# Designing a minibinder for a Caldilineaceae response regulator

The target is a response regulator from a Caldilineaceae bacterium.

Target sequence: MDVFMAVKQTETRQMSIRVLVVDDEEKLGRFVCMLLERMGYQASLCLSVDEAKRLLAQETWHLVISDIVLPGENGFDLIQWLKHHYPNIPVVAMTAHSTEAANHRIRKLGFVAVLHKPFSVDQFQRVVQQVGLPIEPLPINDTFF

Starting binder: MRMKKKKLKGKKVTAQDMVEASDDYVEELGKRLGLTDDEKYKAFDAQMDKAIESYMKYKDKEPKELFNEIQDDLDDLSDEIIKLYRAMQ

The predicted pose of the binder on its target:
């Protein structure tokens, strides 16, 4: 009996790596969440900076992926707020802008990576993997032997 | 009755392409079958999930092969959806 409980707890802890997606393009945001879940993460979508701030205050998060162009406050406002309140959460920018000036501003504002729209599934996976999220190996729990 | 194969010109399939194709398909199917917004929402998620599965299975293929395999998988899903709705009559 306890073996099954221990395995479930280990799987639950691996599935507790949480990623917040902030994008007002709901359909693309849901697609991005599906990609993250297939990579073994828990993903949530919100459509605004205000909703993002509420969710960030309620739970522990390990990555934020945010569109820069959002209604109301934008992703630049969110990164500044995050650096003040949660400086250790990495933030990936999503952007259609590919100019060197836009990329320079993104790097200066403290985003850890940029995902340029439109992007392939491979590009998305590489960007998320390069962030270096903690993916703990499944420990063999010696309490069973 | 083979589908006409579109010649790919070296472009890679993007997430946005897959989202748009899934949305167009479900909106058209929803109009034809009278699906509610909730039913379209679930059908759209299922269609995107299938598109990701197909992409992951065939991602190392040449762009021409990738397009053909994705089209085949989408055609198969459409056939199964049509069979399901016909059986519900």
């Amino acid at each position: 009996m306890d073996v099954f409980m221990a395995v479930k707890q280990t799987e639950t802890r691996q599935m507790s790596i949480r990623v917040l997606v902030v994008d007002d393009e709901e359909k693309l945001g849901r697609f991005v969440c599906m990609l993250l879940e297939r990579m073994g993460y828990q993903a949530s979508l919100c459509l605004s900076v205000d909703e993002a701030k509420r969710l960030l205050a309620q739970e522990t998060w390990h990555l934020v992926i945010s569109d820069i162009v959002l209604p109301g406050e934008n992703g630049f406002d969110l990164i500044q707020w995050l650096k003040h309140h949660y400086p250790n959460i990495p933030v990936v920018a999503m952007t259609a802008h590919s100019t060197e000036a836009a990329n320079h501003r993104i790097r200066k504002l403290g985003f850890v990576a940029v995902l340029h729209k439109p992007f392939s599934v491979d590009q998305f996976q590489r960007v998320v993997q390069q962030v270096g999220l903690p993916i703990e190996p499944l420990p063999i729990n010696d309490t069973f032997f | 009755m083979r589908m006409k194969k579109k010649k790919l010109k070296g472009k890679k399939v993007t997430a946005q392409d897959m989202v748009e194709a899934s949305d167009d398909y479900v909106e058209e199917l929803g109009k034809r079958l009278g699906l509610t917004d909730d039913e379209k929402y679930k059908a759209f998620d299922a269609q995107m999930d299938k598109a990701i599965e197909s992409y992951m299975k065939y991602k190392d293929k040449e762009p021409k092969e990738l397009f053909n395999e994705i089209q085949d998988d989408l055609d198969d899903l459409s056939d199964e959806i049509i069979k399901l709705y016909r059986a519900m009559q």

All structures and effects on binding here are computed predictions, not measurements.

## The contacts of helices 1 and 2

Predicted effect on affinity, V13I+Q16T+Y55W: strongly detrimental. In the starting binder, Q16 lies against target L28, P118 and F119 and hydrogen-bonds to the F119 backbone. The shorter threonine loses that bond and only grazes the surface. W55 covers target V121, D122 and Q125 but gives up the tyrosine's hydrogen bond to D122, while loop position 13 stays peripheral. The lost bonds plausibly outweigh a new salt bridge from binder E53 to target R38. The starting design remains the incumbent, the best so far, on which the next mutant is built.

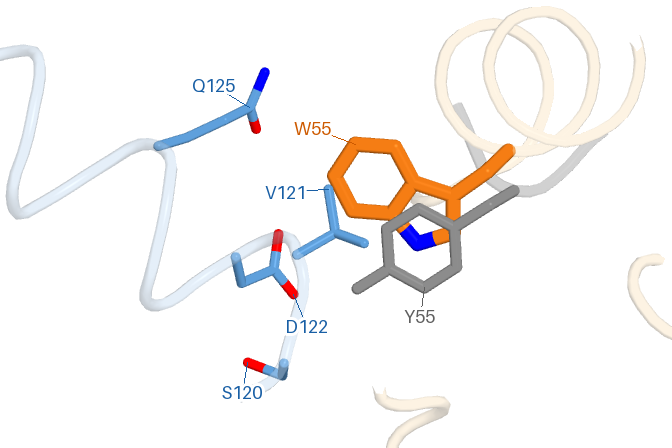
Y55W near target S120, V121, D122 and Q125, with the old side chain gray, the new one orange and target residues blue. The close-ups each come from a single predicted structure, whose polar contacts are dashed; the text goes by what most predictions agree on, which may be fewer bonds.

The binder carrying A15P+E27D+Y55R is predicted to bind far less well than the incumbent. It cannot be placed reliably on the target, so only the old contacts guide us. Binder A15 sits against target F31 and F119 and shares a backbone hydrogen bond with F119, which proline, lacking an amide hydrogen, could disrupt. Y55R removes the ring beside target V121, and binder E27 has no steady contact to lose.

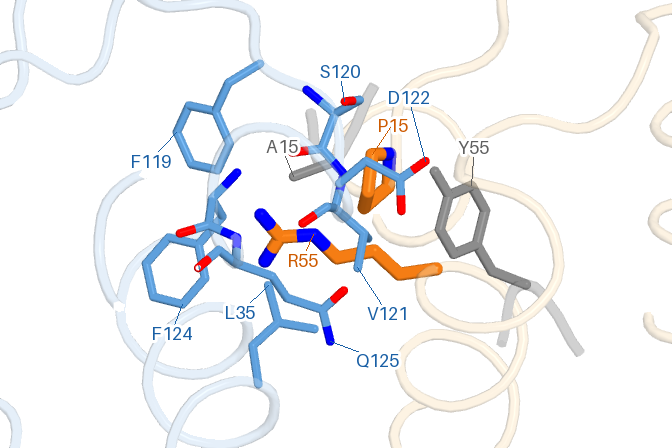
A15P and Y55R, laid onto the incumbent's pose, near target F119, V121 and D122.

When D45E+D49E+K59L is introduced, modelled binding is greatly weakened. On helix 2, E45 preserves the salt bridge to target R30 and the contact with M34. E49, however, loses both the salt bridge and the hydrogen bond to target R38, and L59 drops faint contacts with target D122 and Q125. Position 49 is the likeliest culprit: keeping a charge does not guarantee keeping its partner.

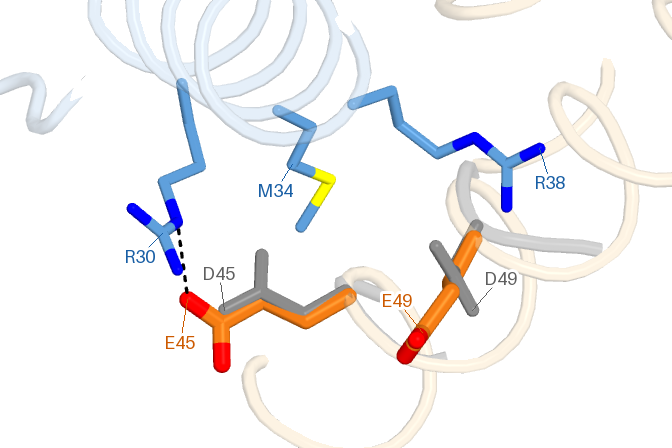
D45E and D49E with target R30, M34 and R38.

Expected effect on affinity, Q16E+F44Y+D45P: strongly detrimental. No dependable complex emerges. Glutamate cannot donate a side-chain hydrogen bond to the target F119 backbone as Q16 can. Proline removes the salt bridge to target R30 and may distort helix 2, while Y44 adds a hydroxyl to a ring lying against target K27 and R30. These effects cannot be separated.

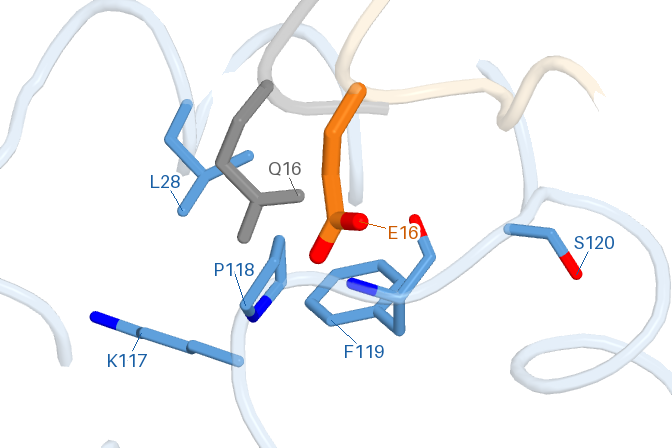
Q16E, laid onto the incumbent's pose, near target L28, P118 and F119.

The K12E+F44M+K61L mutant outperforms the incumbent in predicted binding. Where loop residue K12 has no steady partner, E12 hydrogen-bonds to target S120, although it also approaches the like charge of D122. The flexible M44 keeps the phenylalanine's contact with target K27 but, in this model, not with R30. Position 61 has no steady contact before or after. The new bond or a better fit at 44 could explain the gain. All three mutations are carried forward in the new incumbent.

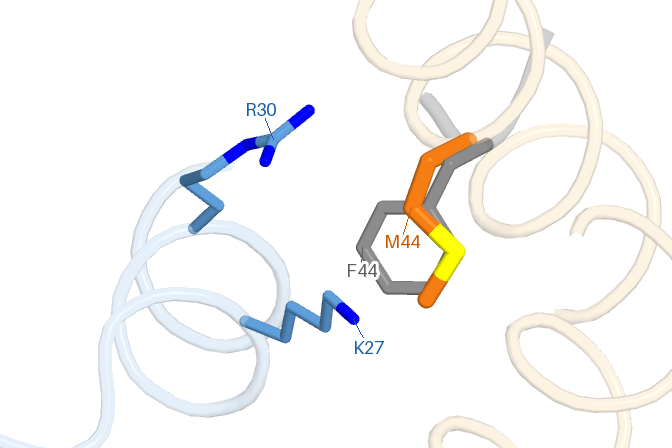
F44M with target K27 and R30.

## In and around the patch at target F31

When A15E alone enters the incumbent, predicted binding is greatly weakened. The binder no longer has a well-defined position on the target. Alanine's methyl group fits against the rings of target F31 and F119, where the two backbones come close enough to hydrogen-bond. Glutamate probably brings both too much bulk and a charge that is costly to bury.

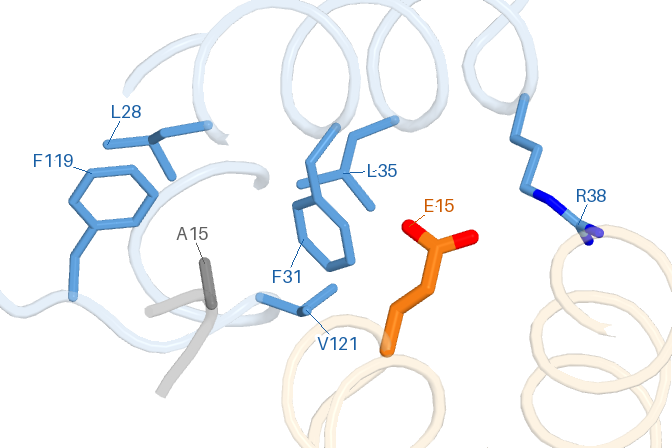
A15E, laid onto the incumbent's pose, among target F31, L35 and F119.

Predicted effect on affinity, A46L: beneficial. Neither alanine nor leucine at this helix 2 position makes steady contact with the target. Elsewhere, target D122 loses both its unfavorable proximity to binder E12 and a salt bridge with binder K59. The contacts do not clearly explain the gain, though leucine might stabilize the binder's own fold. A46L joins the incumbent.

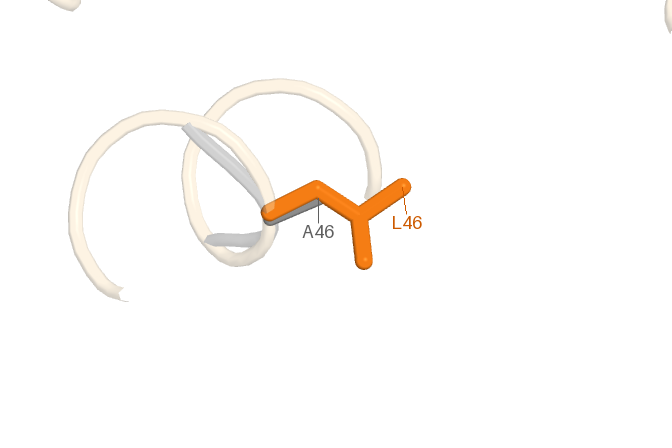
A46L, with no target residue close enough to draw.

With E12V+M18F+Y41F, the binder is predicted to fall far below the incumbent in binding. Its placement becomes uncertain. In the incumbent, E12 now only brushes target S120, M18 rests against target F31, and Y41 lies along target R30. A rigid ring at 18 may fit beside F31 less well than a pliable methionine, but this mutant alone cannot assign the blame.

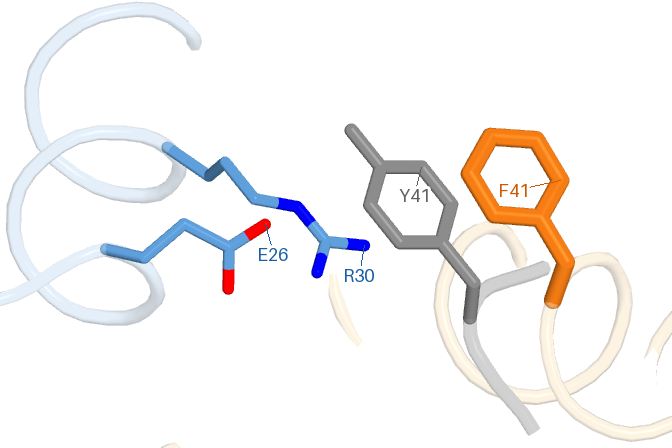
Y41F, laid onto the incumbent's pose, with target E26 and R30.

Introducing D23P+D49K+M56L sharply weakens computed binding. The model finds no reliable arrangement, and two salt bridges are at stake. D23P removes the partner of target K27 and puts a proline into helix 1. D49K turns attraction to target R38 into likely repulsion. Binder M56 only skims target V121 and Q125, so its replacement probably matters less.

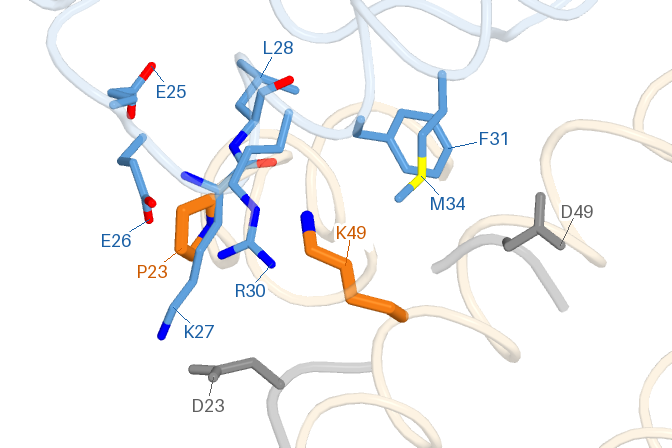
D23P and D49K, laid onto the incumbent's pose, with target K27, R30, F31 and M34.

Expected effect on affinity, M18K: strongly detrimental. The complex is no longer predicted with confidence. Lysine resembles methionine in length and flexibility but ends in a charge that prefers water. Since binder M18 lies against target F31, we infer that this spot needs a nonpolar side chain.

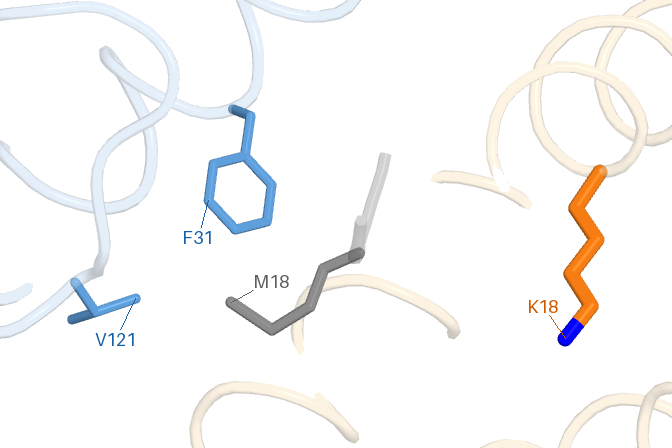
M18K, laid onto the incumbent's pose, beside target F31 and V121.

The Q16I+M18Y+E53H mutant underperforms the incumbent by a wide margin in predicted binding. Its new contacts cannot be read reliably. Isoleucine has no amide to bond with the target F119 backbone, and tyrosine puts a bulky ring in place of the methionine next to target F31. Either could be costly, whereas binder E53 has only a marginal contact with target R38 to lose.

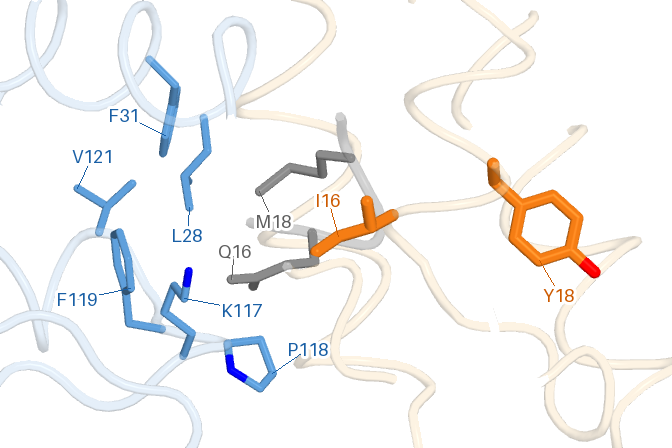
Q16I and M18Y with target L28, F31, P118 and F119.

When E12L+M48D+E53W is introduced, modelled binding is much weaker. No convincing binding mode remains. Binder positions 12 and 53 are at the fringe, but M48 reaches from helix 2 to target R30, F31 and M34. A short, charged aspartate is a poor substitute on this largely nonpolar surface, making M48D the main suspect, though it is not tested alone.

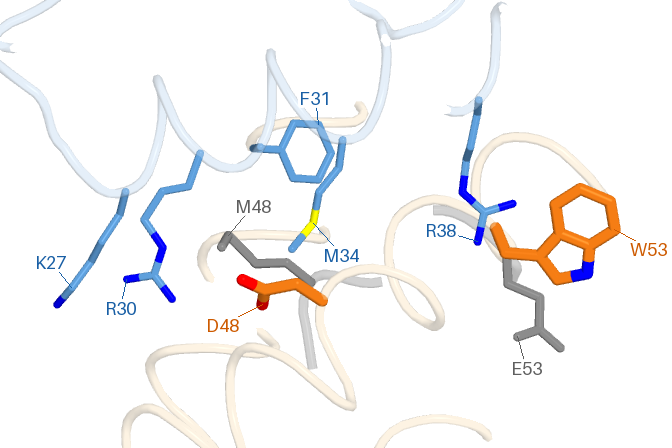
M48D and E53W, laid onto the incumbent's pose, with target R30, F31, M34 and R38.

Predicted effect on affinity, V19H: detrimental. Histidine on helix 1 touches the same target residues as valine, K27, L28 and F31, and binder M18 even gains a contact with target V121. The list of neighbors therefore does not explain the loss. A larger, more polar ring may simply suit them less well.

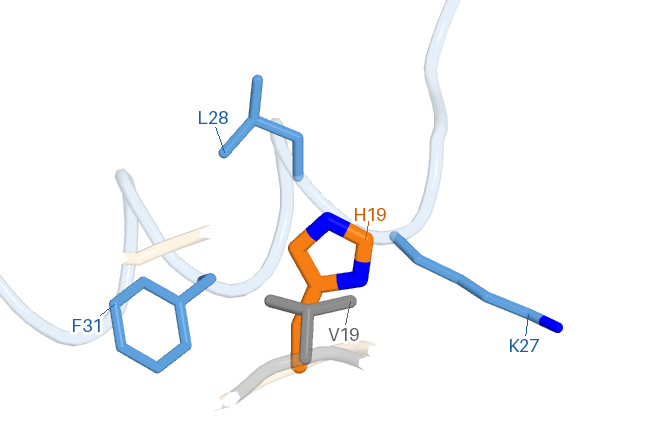
V19H with target K27, L28 and F31, the old binder laid onto the new pose.

## Around target R38, F119 and R30

The binder carrying E53Q roughly matches the incumbent in predicted binding. Glutamate and glutamine both make only glancing contact with target R38, so the charge at this helix 2 position seems to contribute little. The mutation is not carried forward.

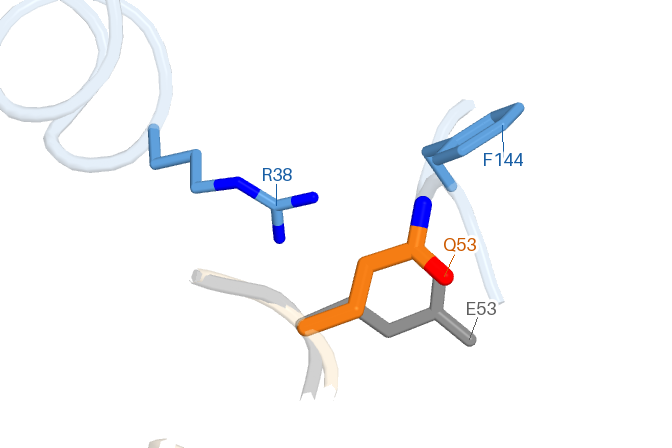
E53Q with target R38 and F144.

Adding A15F+I52V+Y55F greatly weakens predicted binding. The model cannot settle on a docked position. Phenylalanine probably overfills the space that A15 occupies against target F31 and F119. Valine trims binder I52, which spans target F31, M34, L35 and R38, while F55 keeps a ring that could still meet target V121. Crowding at 15 would agree with A15E, but lost packing at 52 may contribute.

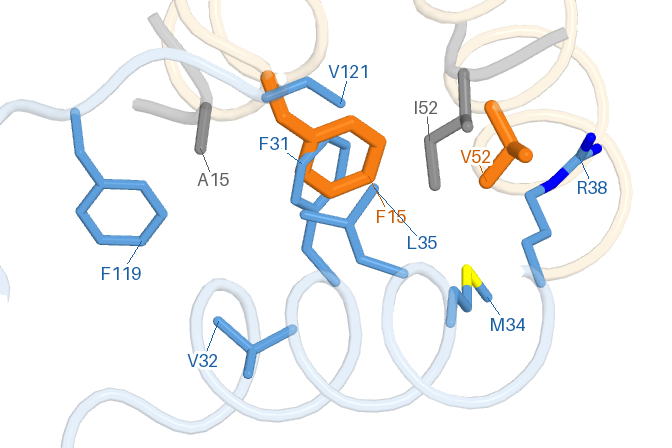
A15F and I52V, laid onto the incumbent's pose, among target F31, M34, L35 and F119.

Effect on affinity, D45S: none expected. Aspartate forms a salt bridge with target R30 and touches M34, whereas serine makes only a hydrogen bond to R30. A neutral polar partner apparently suffices here, perhaps because water already screens the charges. The incumbent keeps D45.

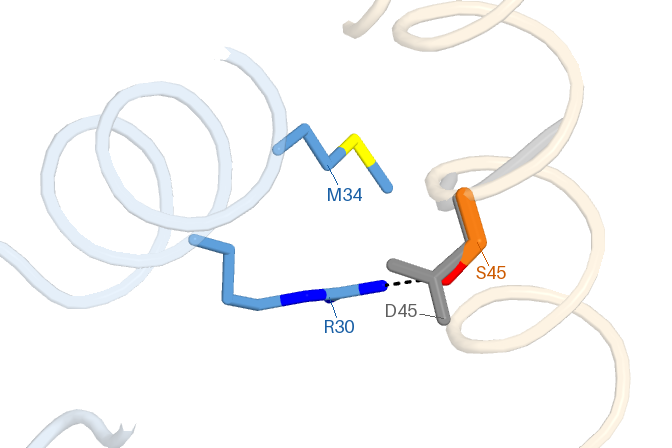
D45S with target R30 and M34.

The Q16D mutant is predicted to bind far more weakly than the incumbent. It has no trustworthy docked structure. Glutamine extends across target L28 and P118 to hydrogen-bond with the F119 backbone. Aspartate is shorter, charged and has no side-chain donor. This single mutation shows that the position matters in the model, and it suggests that threonine, glutamate and isoleucine at 16 contribute to the earlier losses.

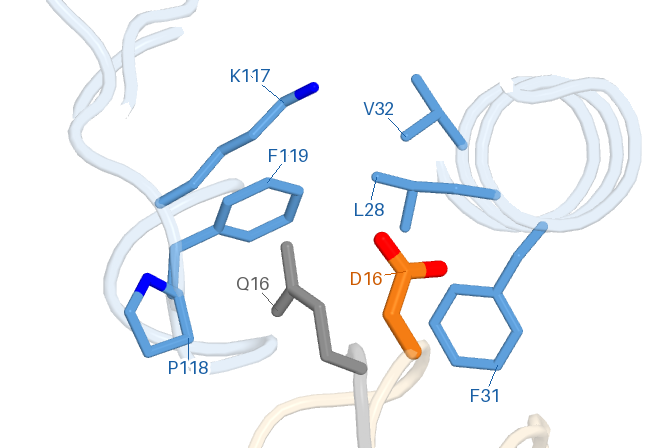
Q16D, laid onto the incumbent's pose, near target L28, P118 and F119.

When Y41F is introduced alone, computed binding is essentially unchanged. Phenylalanine retains both the packing against target R30 and the backbone hydrogen bond to it, so the hydroxyl appears dispensable. This points to positions 12 or 18 for the loss with E12V+M18F+Y41F. The incumbent stays as it is.

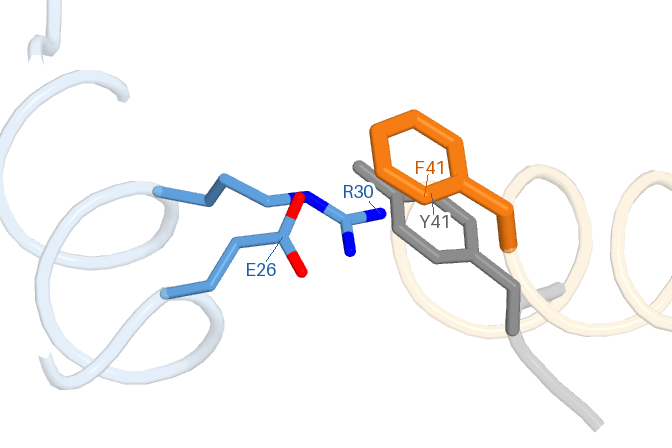
Y41F with target E26 and R30.

Effect on affinity, Y41Q: none expected. Glutamine loses the hydrogen bond and hardly reaches target R30, and binder M48 loses its contact with that arginine too. Even the ring at 41 thus seems optional, since a contact visible in a model need not add much affinity. Y41 is retained.

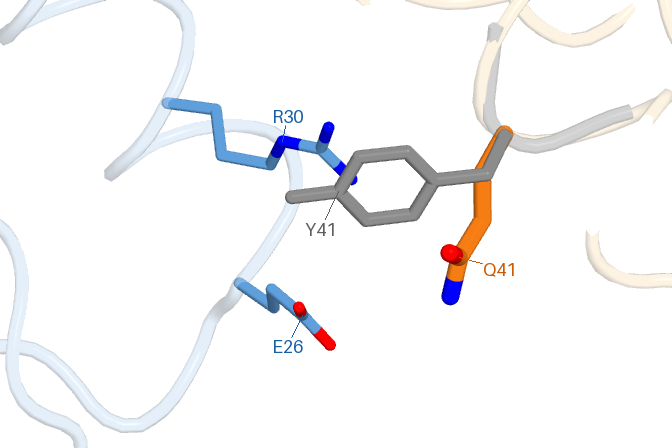
Y41Q with target E26 and R30.

## The interface as a whole

The best design overall carries K12E+F44M+A46L+K61L and is predicted to bind far better than the start, with a confidently modelled interface.

Final binder: MRMKKKKLKGKEVTAQDMVEASDDYVEELGKRLGLTDDEKYKAMDLQMDKAIESYMKYKDLEPKELFNEIQDDLDDLSDEIIKLYRAMQ

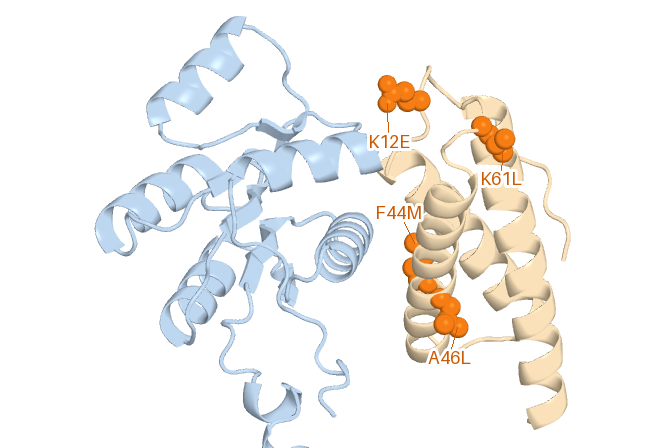
The final complex, with the target pale blue, the binder pale orange and side chains that differ from the start as orange spheres.

The predictions favor a binder that covers target F31 and its neighbors with well-fitted nonpolar side chains. Single mutations support a small alanine at 15, methionine at 18 and valine at 19. Binder M48 and I52 complete the patch and Y55 covers target V121, although the evidence for these three comes from contacts and combined mutations. Binder A15 and Q16 also hydrogen-bond to the backbone of target F119, and glutamine appears to have the reach and donor group needed at 16.

Around this core, the favored design pairs acidic D23, D45 and D49 with target K27, R30 and R38. Serine serves about as well at 45, while the aspartates at 23 and 49 are safer kept, though neither is tested alone. Binder positions 41 and 53 tolerate the single changes tried. The predicted gains come from outside the core, through leucine at 46 and the E12, M44 and L61 combination.

The predictions argue against charge or extra bulk facing target F31 and against losing the Q16 amide. Less directly, they also disfavor proline in the binding helices and a positive charge opposite target R38.